# Fitting an antibody to the helical face of a response regulator

A histidine sits near the end of one helix in this response regulator from Spirosomataceae, right beside a lysine. Around the pair, a largely helical surface mixes acidic side chains with hydrophobic patches. This is the site our antibody Fv addresses, on a target sequence that may be just one domain of the protein.

Target: MTSPIHILLIDDDEDDIALFEIALRDHSFPIRLSTLTDGDEVIDYLAETPTQPDLIFLDLNMPRMHGRDVLLALKHTLTAPSRRIFVLSTSSSPEDAAFCLANGAEQFLTKPASHTLLREMLAQILDKVSN

Starting antibody: VH: QVQLQQSGAELVKPGASVKLSCKASGYDFKFTLFYWVKQRPGQGLEWIGEIFPYKGKANFNEKFKSKATLTVDKSSSTAYMQLSSLTSEDSAVYYCTRYSYESYWGQGTLVTVSA VL: DIQMTQSPASLSVSVGETVTITCRASENINGALAWYQQKQGKSPQLLVYAAIILADGVPSRFSGSGSGTQYSLKINSLQSEDFGSYYCQHSKNVPATFGGGTKLEIK

Predicted structure:
């Protein structure tokens, strides 16, 4: 695939966004990253963007529209075969995991404690998608 | 308070159409999926279809695809279901419910189809 | 379409007993399953969502379990207010079909 992998990150924490950007650097294939810090903007963004994301990473804990509500809105808005949603959260709650997996998340991922672990986690996900 | 208030009971003749309403209050109507559900007397629940108010996209159980039409009015936070070509098999209580981890149901609307 | 097979269709039990109701999905639904209670003449009310999560305000004597195609609702120490009908529903895809229901009668 010669086109970049388009990733949409939905997270209101600028420090987490910065860590995510750094963890994506130096991959062997091109990556385009879009970010949204406000969950209630997500549906309008997806309706208006000329290029749909290949992967969506969603944080659960957002102040104005909780990530659970965003996930539900995405489940109905997206046609199931086109988009892949990964929840990336500080939570390790079995209930949060159960909710997300039941409602269209491909994986529920606890945010790693270190940049190195985050880079490795993202590399594994991206390797599977690029096949 | 989240509330779903449904329109009143309907007595209609076979072959007619009826339009049922479900007015939502106490939350953001735009991004919450609505289900419509049928229950005949003494029977179980049947899922009719869903509508997402943001763009008014509806999906249906194939059984009801030619029977039901779903619409929304975002300005009044109201969902509608029209039932067409009514027969005695359409006599039932019809519920609207919001799909969420906080599920709320309307009180139901009784439709009676009688010659 | 995913078919939901719910059993038993009815039960007659005494207060204080433990009851288990089951639902089988015709294909994997990844825990996208809810349980509802409907008392006579009332609207259904959510008990459990995502197969295992108890809805707010529901007594802890209720619990959901299961994965894949097999799911259960358990009621420990049945109370007189628990009589009524119970339904499962999947939300994996369209149509979001219900199980056939279980009528729970208290002796």
């Amino acid at each position: 695939m010669t086109s970049p992998i388009h990733i949409l990150l939905i997270d209101d924490d600028e420090d987490d966004i910065a860590l995510f950007e750094i963890a994506l650097r130096d991959h062997s294939f091109p990556i385009r990253l879009s970010t949204l810090t406000d969950g209630d903007e997500v549906i309008d963004y997806l309706a208006e963007t000329p290029t749909q994301p290949d992967l969506i990473f969603l944080d659960l804990n957002m102040p104005r529209m909780h990530g659970r509500d965003v996930l539900l809105a995405l489940k109905h808005t997206l046609t199931a075969p086109s988009r892949r949603i990964f929840v990336l959260s500080t939570s390790s709650s079995p209930e949060d995991a159960a909710f997300c997996l039941a409602n269209g998340a491909e994986q529920f991922l606890t945010k790693p404690a270190s940049h190195t672990l985050l880079r490795e986690m993202l590399a594994q996900i991206l390797d599977k998608v690029s096949n | 308070q989240v509330q779903l208030q449904q329109s009143g009971a309907e007595l209609v003749k076979p072959g007619a159409s009826v339009k049922l309403s479900c007015k939502a209050s106490g939350y953001d109507f735009k991004f919450t999926l609505f289900y419509w559900v049928k229950q005949r007397p003494g029977q179980g629940l049947e899922w009719i279809g869903e509508i997402f108010p943001y763009k008014g996209k509806a999906n249906f159980n194939e059984k009801f695809k030619s029977k039901a039409t779903l619409t929304v009015d975002k300005s009044s936070s109201t969902a509608y279901m029209q039932l067409s070509s009514l027969t005695s098999e359409d006599s039932a209580v019809y519920y609207c419910t919001r799909y969420s981890y906080e599920s709320y149901w309307g009180q139901g609307t009784l439709v009676t189809v009688s010659a | 379409d995913i078919q939901m097979t719910q059993s038993p269709a009815s039960l007659s039990v005494s207060v204080g007993e433990t009851v288990t109701i089951t639902c089988r999905a015709s294909e994997n639904i990844n825990g996208a399953l809810a349980w509802y209670q409907q008392k006579q003449g009332k609207s259904p009310q959510l008990l459990v969502y995502a197969a295992i999560i108890l809805a707010d305000g529901v007594p802890s004597r209720f619990s959901g379990s299961g994965s894949g195609t097999q799911y259960s609702l358990k009621i420990n120490s049945l109370q007189s207010e628990d009589f009524g009908s119970y339904y499962c529903q999947h939300s994996k895809n369209v149509p979001a079909t219900f199980g056939g229901g279980t009528k729970l009668e208290i002796k």

All the structures and binding effects described here come from computation, and none has been measured. Numbering runs sequentially along each chain rather than following an antibody convention. Antibody residues are marked heavy or light, and each design is built on the best design so far and compared with it.

In the starting model, heavy CDR-H1 and CDR-H2 cover target Ile43, Met65, Ala73 and His76. CDR-H3 reaches target Arg68, Leu72 and Lys75, while the light chain lies along the helix carrying target Ala98, Phe99 and Ala102.

## CDR-H3 at the centre of the site

The first design combines heavy Y101N with light S91F, and predicted affinity falls sharply. In the starting antibody, heavy Tyr101 rests against target Arg68, Leu72 and Phe99 and hydrogen-bonds to Asp69, while light Ser91 in CDR-L3 makes a backbone hydrogen bond to target Lys75. The variant has no reliable pose, so its contacts cannot be read. Asparagine may be too small to replace the ring, or phenylalanine may crowd the lysine. Neither change is kept.

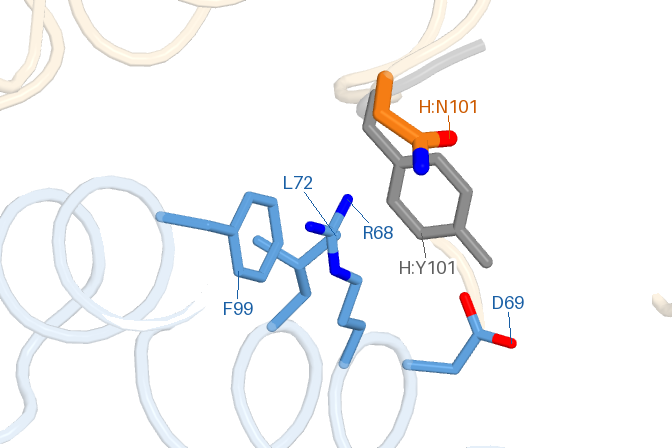
Heavy Y101N, laid onto the earlier design's pose near target Arg68, Asp69, Leu72 and Phe99, with the old side chain gray, the new one orange and target residues blue. Here and below, any dashes link polar atoms that lie close in one sampled model; the description keeps to bonds found in a majority of the models.

With heavy A58T and Y99E, predicted affinity increases. Position 58, in CDR-H2, has no stable contact with the target before or after. Heavy Tyr99 lies on target Leu72 and hydrogen-bonds to Lys75 and Asn103. The glutamate keeps the Leu72 contact, forms a salt bridge with Lys75, and both packs against and hydrogen-bonds to His76, although the light Ser91 bond to Lys75 is lost. A carboxylate suits a neighbouring lysine and histidine, so I read Glu99 as the likelier source of the gain. Both changes go forward in the best design so far.

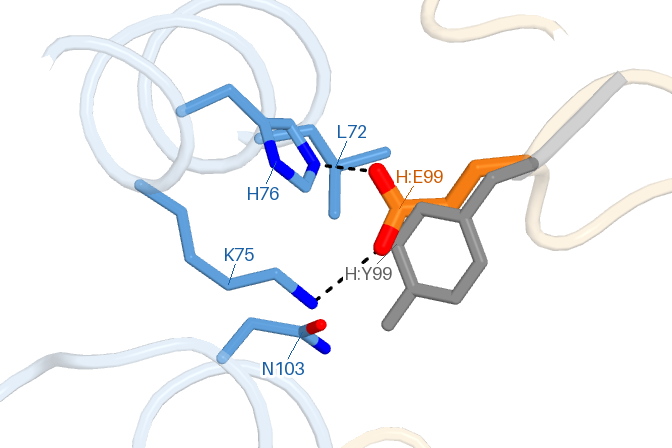
Heavy Y99E beside target Leu72, Lys75, His76 and Asn103.

## CDR-H2 and CDR-H1 over the acidic and hydrophobic patches

Heavy Y54G together with K57R leaves predicted binding essentially unchanged. Heavy Tyr54 covers target Ile43 and Asp44 and hydrogen-bonds to the aspartate, whereas glycine only grazes Ile43. Heavy Lys57 hardly reaches target His76, but arginine lies against it and makes hydrogen bonds, including to its backbone. Heavy Phe31 also picks up target Asp40, and heavy Phe52 picks up Ile43. These gains may offset the missing ring, and the pair is not retained.

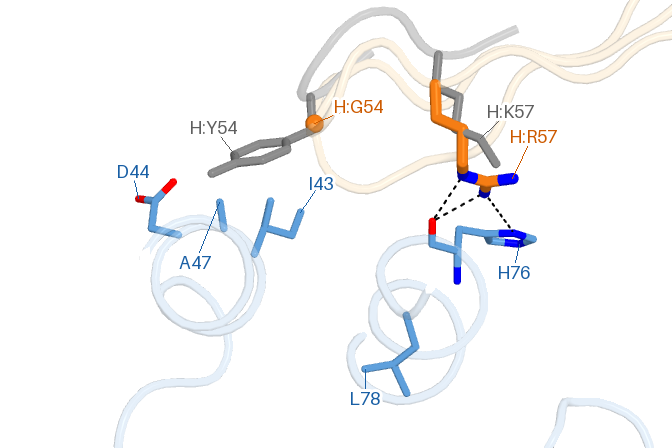
Heavy Y54G and K57R with target Ile43, Asp44, Ala47, His76 and Leu78.

A design with heavy F29K, F31W and S100D is more likely to bind, by the model. Heavy Phe29 has no steady partner on the target, while lysine there forms a salt bridge with Asp69. Heavy Trp31 keeps the phenylalanine's contacts with target Ile43 and Met65 and extends to Ala73, as a larger ring can on a broad hydrophobic patch. Heavy position 100 makes no consistent contact as either residue.

Elsewhere, the light Ser91 bond to target Lys75 returns, while heavy Phe52 leaves target Ala73 and light Tyr49 loses its hydrogen bond to target Arg68. The credit cannot be divided among the three changes, and all enter the best design so far.

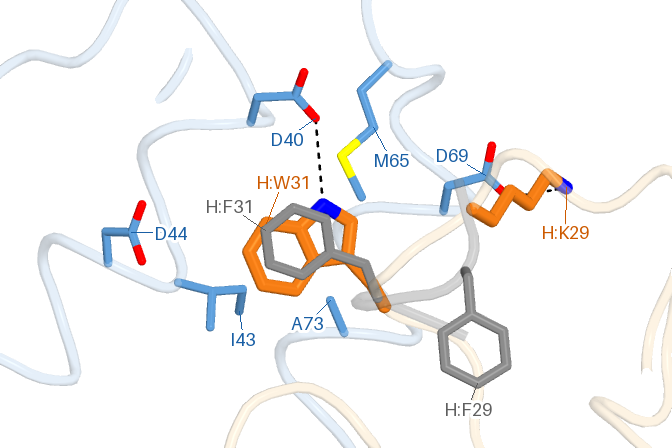
Heavy F31W and F29K among target Asp40, Ile43, Asp44, Met65, Asp69 and Ala73.

After heavy K29S and T32V, predicted affinity is about the same. Serine gives up the salt bridge and only brushes target Asp69. Valine makes glancing contact with target Asp69 and Leu72, where threonine has no steady contact. Heavy Asp100 now touches target Phe99 and hydrogen-bonds to Asn103. The Lys29 salt bridge therefore looks dispensable, or at least replaceable by these small gains. The best design so far keeps Lys29 and Thr32.

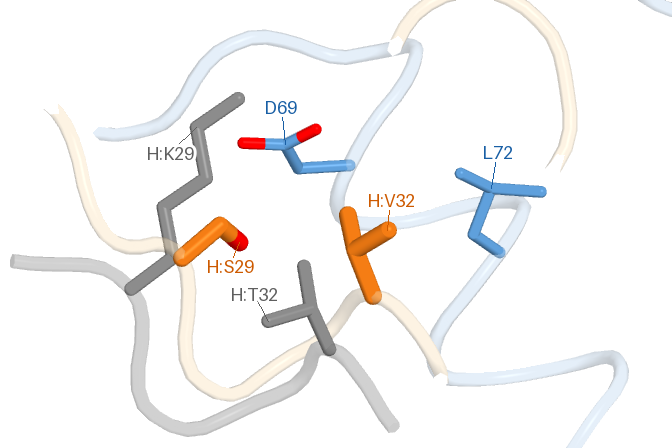
Heavy K29S and T32V next to target Asp69 and Leu72.

## Where the two chains meet target Phe99

Predicted affinity decreases with heavy Y101V and light G31T. At this stage, heavy Tyr101 packs against target Phe99, and valine does too. Light Gly31 in CDR-L1 scarcely meets target Ala102, whereas threonine hydrogen-bonds to the backbone at Ala98 and Ala102. However, light Ile53 loses target Phe99 and light Ser91 loses its bond to target Lys75. A short, branched side chain may support this junction less well than a ring does, even while touching the same partner. Both changes are dropped.

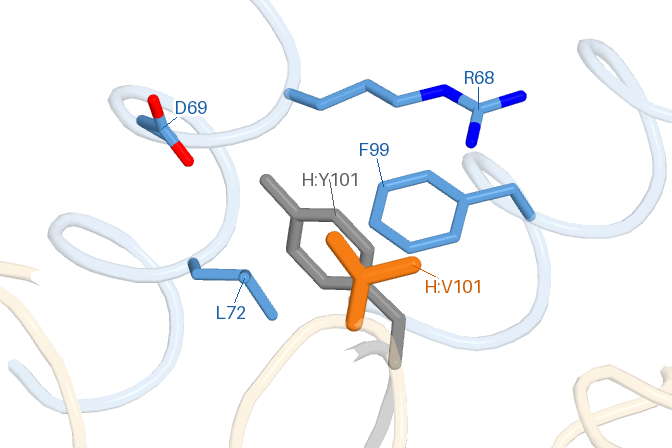
Heavy Y101V with target Arg68, Asp69, Leu72 and Phe99.

Pairing heavy Y101W with light Y49A gives lower predicted affinity. Tryptophan retains target Phe99 and adds Arg68. Light Tyr49, a framework residue, also leans on Phe99, and alanine cannot maintain that contact. Losing this second ring is a plausible cost, though the bulkier tryptophan could also fit poorly. Both tyrosines stay.

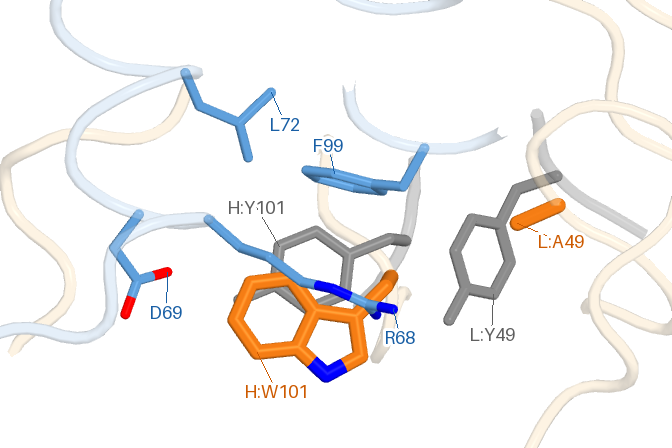
Heavy Y101W and light Y49A around target Arg68, Asp69, Leu72 and Phe99.

Heavy Y54F with Y101F makes no clear difference to predicted binding. Each change removes a hydroxyl and keeps the ring. Heavy Phe54 stays on target Ile43 without the hydrogen bond to Asp44, and heavy Phe101 stays on target Phe99. Heavy Trp31 gains target Asp40, while the light Ser91 bond to target Lys75 disappears. Neither hydroxyl seems essential, but the changes bring no advantage and are not adopted.

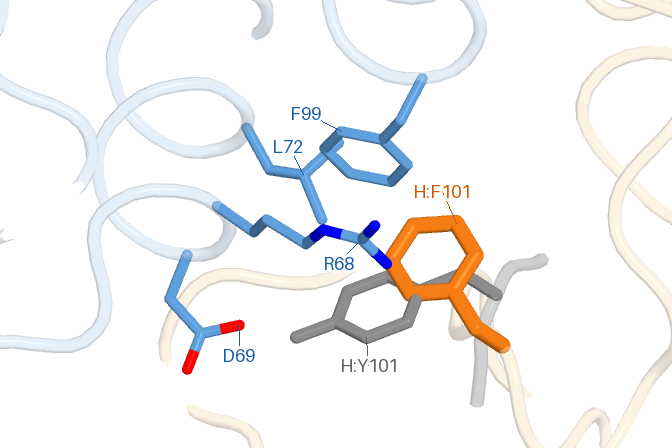
Heavy Y101F near target Arg68, Asp69, Leu72 and Phe99.

## The heavy loops beside target His76

When heavy L33V and P53V are introduced, predicted affinity rises. Valine at heavy 33 packs against target His76, as leucine does, and heavy 53 has no steady target contact either way. The new interactions appear at heavy Lys30, which settles against target Asp40, forming a salt bridge with it and a hydrogen bond to its backbone. A shorter side chain at 33, or removal of the proline, may let the neighbouring loops seat differently, but the contacts do not show how. Both valines join the best design so far.

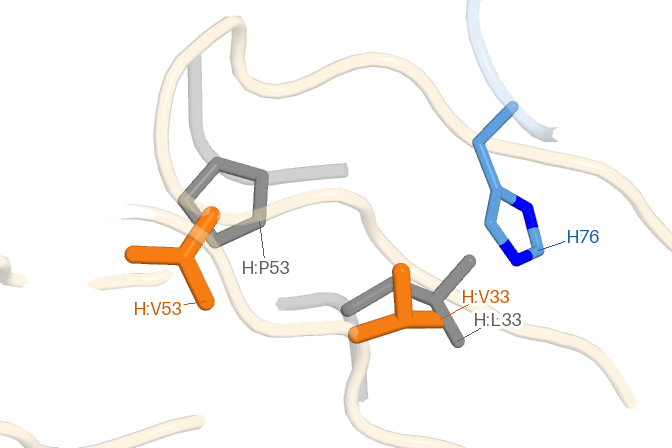
Heavy L33V and P53V, shown with target His76.

## The light chain and the edges of the site

For light G31M with Y49F, predicted binding is effectively unchanged. Methionine skims target Ala98 and Ala102, little more than glycine's faint contact with Ala102. Light Phe49 sits on target Phe99 as the tyrosine does, suggesting that the ring is the useful part. Light Ile52 gains target Pro94 and Glu95, and heavy Lys30 loses a contact with target Met65. Neither change is carried forward.

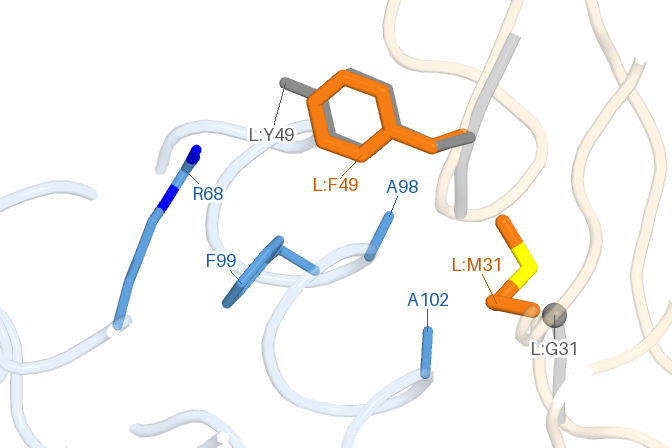
Light Y49F and G31M with target Arg68, Ala98, Phe99 and Ala102.

Heavy Y54R plus light A32G makes the antibody much less likely to bind, by the model. Arginine forms a salt bridge with target Asp44 but gives up the tyrosine's packing on Ile43 and Asp44. Light Ala32 rests on target Ala102, which glycine only just reaches. Heavy Lys30 also loses target Met65 and its backbone bond to Asp40.

Since glycine at heavy 54 is tolerated alongside K57R, the missing ring is an incomplete explanation. Arginine may disturb its lysine-rich surroundings, or the light-chain methyl group may matter. Both changes are discarded.

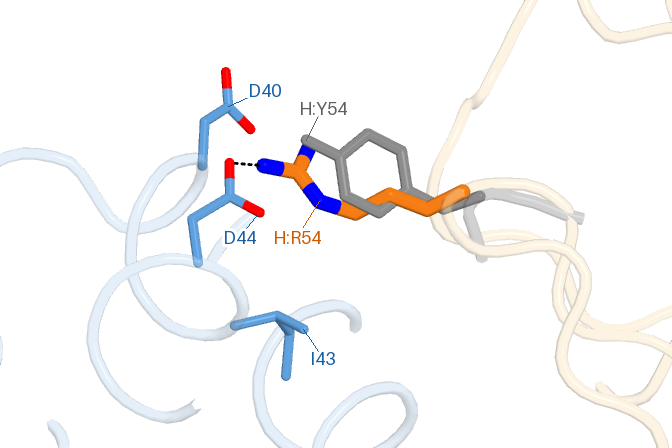
Heavy Y54R facing target Asp40, Ile43 and Asp44.

## CDR-H3 between target Arg68, Lys75 and Phe99

Predicted binding is reduced by heavy Y54F and Y101I combined with light Y49F. Heavy Tyr101 now spans target Arg68 and Phe99, while isoleucine reaches only Arg68. Heavy Phe54 keeps target Ile43 but loses Asp44, and light Phe49 keeps target Phe99. Heavy Lys30 and Lys55 lose target Met65 and Ile43, respectively. Each phenylalanine has already appeared in a design with no predicted penalty, so suspicion falls on isoleucine, which lacks a broad, flat face. The best design so far stands.

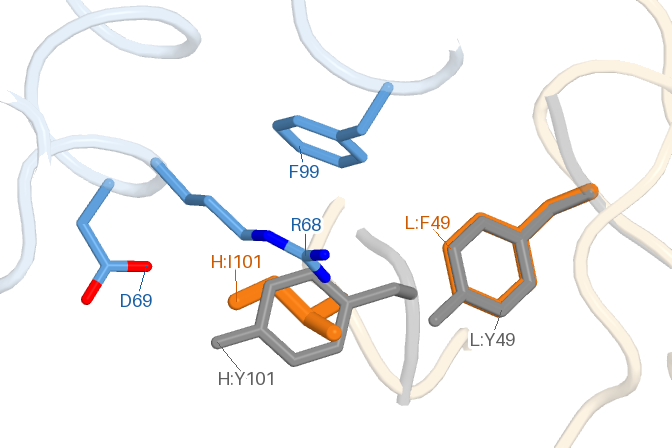
Heavy Y101I and light Y49F beside target Arg68, Asp69 and Phe99.

With heavy Y101T and light A32Q, predicted affinity falls steeply. Threonine keeps target Phe99 but loses Arg68. Glutamine preserves the alanine's contact with target Ala102 and hydrogen-bonds to Lys75, and light Ser91 gains a bond to that lysine too. Heavy Lys30 no longer packs on target Asp40. The added hydrogen bonds apparently cannot make up for a lost ring, a crowded light position 32, or both. Neither change is kept.

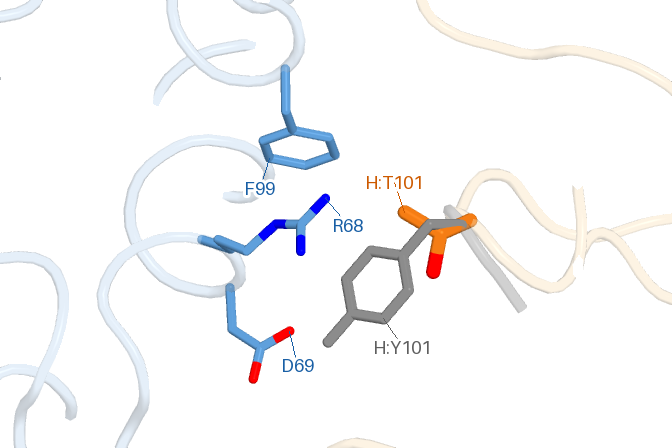
Heavy Y101T with target Arg68, Asp69 and Phe99.

Heavy E99K with Y101F gives far lower predicted affinity. No dependable pose emerges to compare with heavy Glu99 on target Lys75 and His76, or heavy Tyr101 on target Arg68 and Phe99. Phenylalanine at 101 is tolerated in an earlier design, which points to the charge reversal: it puts a lysine where it would probably face the target's own. The pair is set aside.

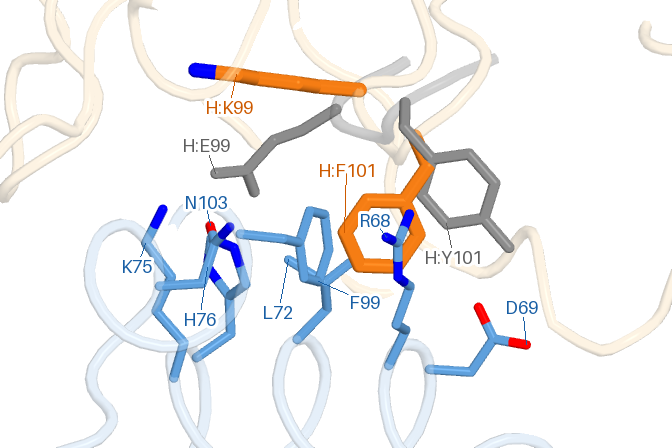
Heavy Y101F and E99K, laid onto the earlier design's pose near target Arg68, Asp69, Leu72, Lys75, His76, Phe99 and Asn103.

Combining heavy W31F, E99K and Y101D greatly reduces predicted binding. Again the model finds no convincing pose. Beforehand, heavy Trp31 spreads over target Asp40, Val42, Ile43, Met65, Val70 and Ala73, and phenylalanine would offer less surface. The design also repeats the charge reversal opposite target Lys75 and replaces the ring on target Arg68 and Phe99 with a small acid. These effects cannot be separated, and none of the changes is kept.

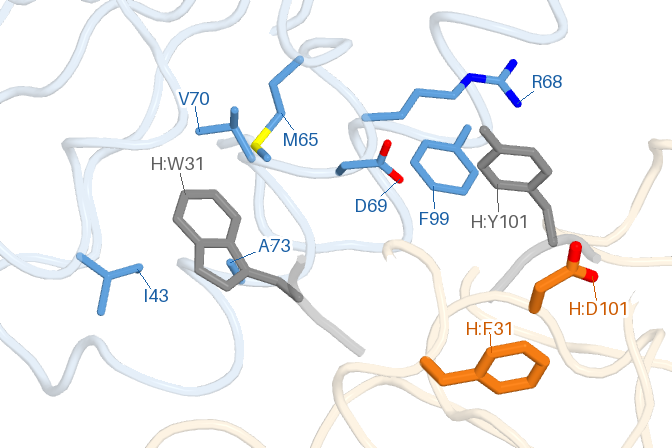
Heavy W31F and Y101D, laid onto the earlier design's pose with target Ile43, Met65, Arg68, Asp69, Val70, Ala73 and Phe99.

## What the target asks of a binder

The best design overall carries heavy F29K, F31W, L33V, P53V, A58T, Y99E and S100D, with the light chain unaltered. Its predicted affinity is much higher than that of the starting antibody, and its interface is modelled with confidence.

Final antibody: VH: QVQLQQSGAELVKPGASVKLSCKASGYDKKWTVFYWVKQRPGQGLEWIGEIFVYKGKTNFNEKFKSKATLTVDKSSSTAYMQLSSLTSEDSAVYYCTREDYESYWGQGTLVTVSA VL: DIQMTQSPASLSVSVGETVTITCRASENINGALAWYQQKQGKSPQLLVYAAIILADGVPSRFSGSGSGTQYSLKINSLQSEDFGSYYCQHSKNVPATFGGGTKLEIK

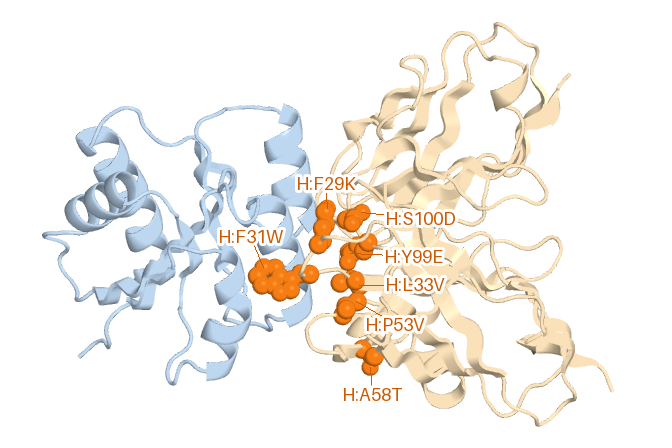
The whole final complex, with the target pale blue, the antibody pale orange and side chains that differ from the start as orange spheres.

The predictions favor an acid at heavy 99, facing target Lys75 and His76, with heavy Val33, Glu50 and Phe52 also surrounding the histidine. They favor a large aromatic at heavy 31, over the patch around target Ile43, Met65 and Ala73. Target Phe99 is best served by tyrosine or phenylalanine at heavy 101 and light 49, with light Ile52 and Ile53 along the same helix. Heavy Lys29 and Lys30 complement target Asp69 and Asp40, although Lys29 appears replaceable. Heavy 54 accepts tyrosine or phenylalanine, and even glycine when paired with Arg57.

The predictions argue against lysine at heavy 99 and against small or branched residues at heavy 101. They also disfavor the designs with arginine at heavy 54, alanine at light 49, phenylalanine at light 91, or glycine or glutamine in place of light Ala32, although each of these comes with another change. A new hydrogen bond or salt bridge is no guarantee of higher predicted affinity here, and the favored designs add polar contacts while keeping rings on the target's hydrophobic patches.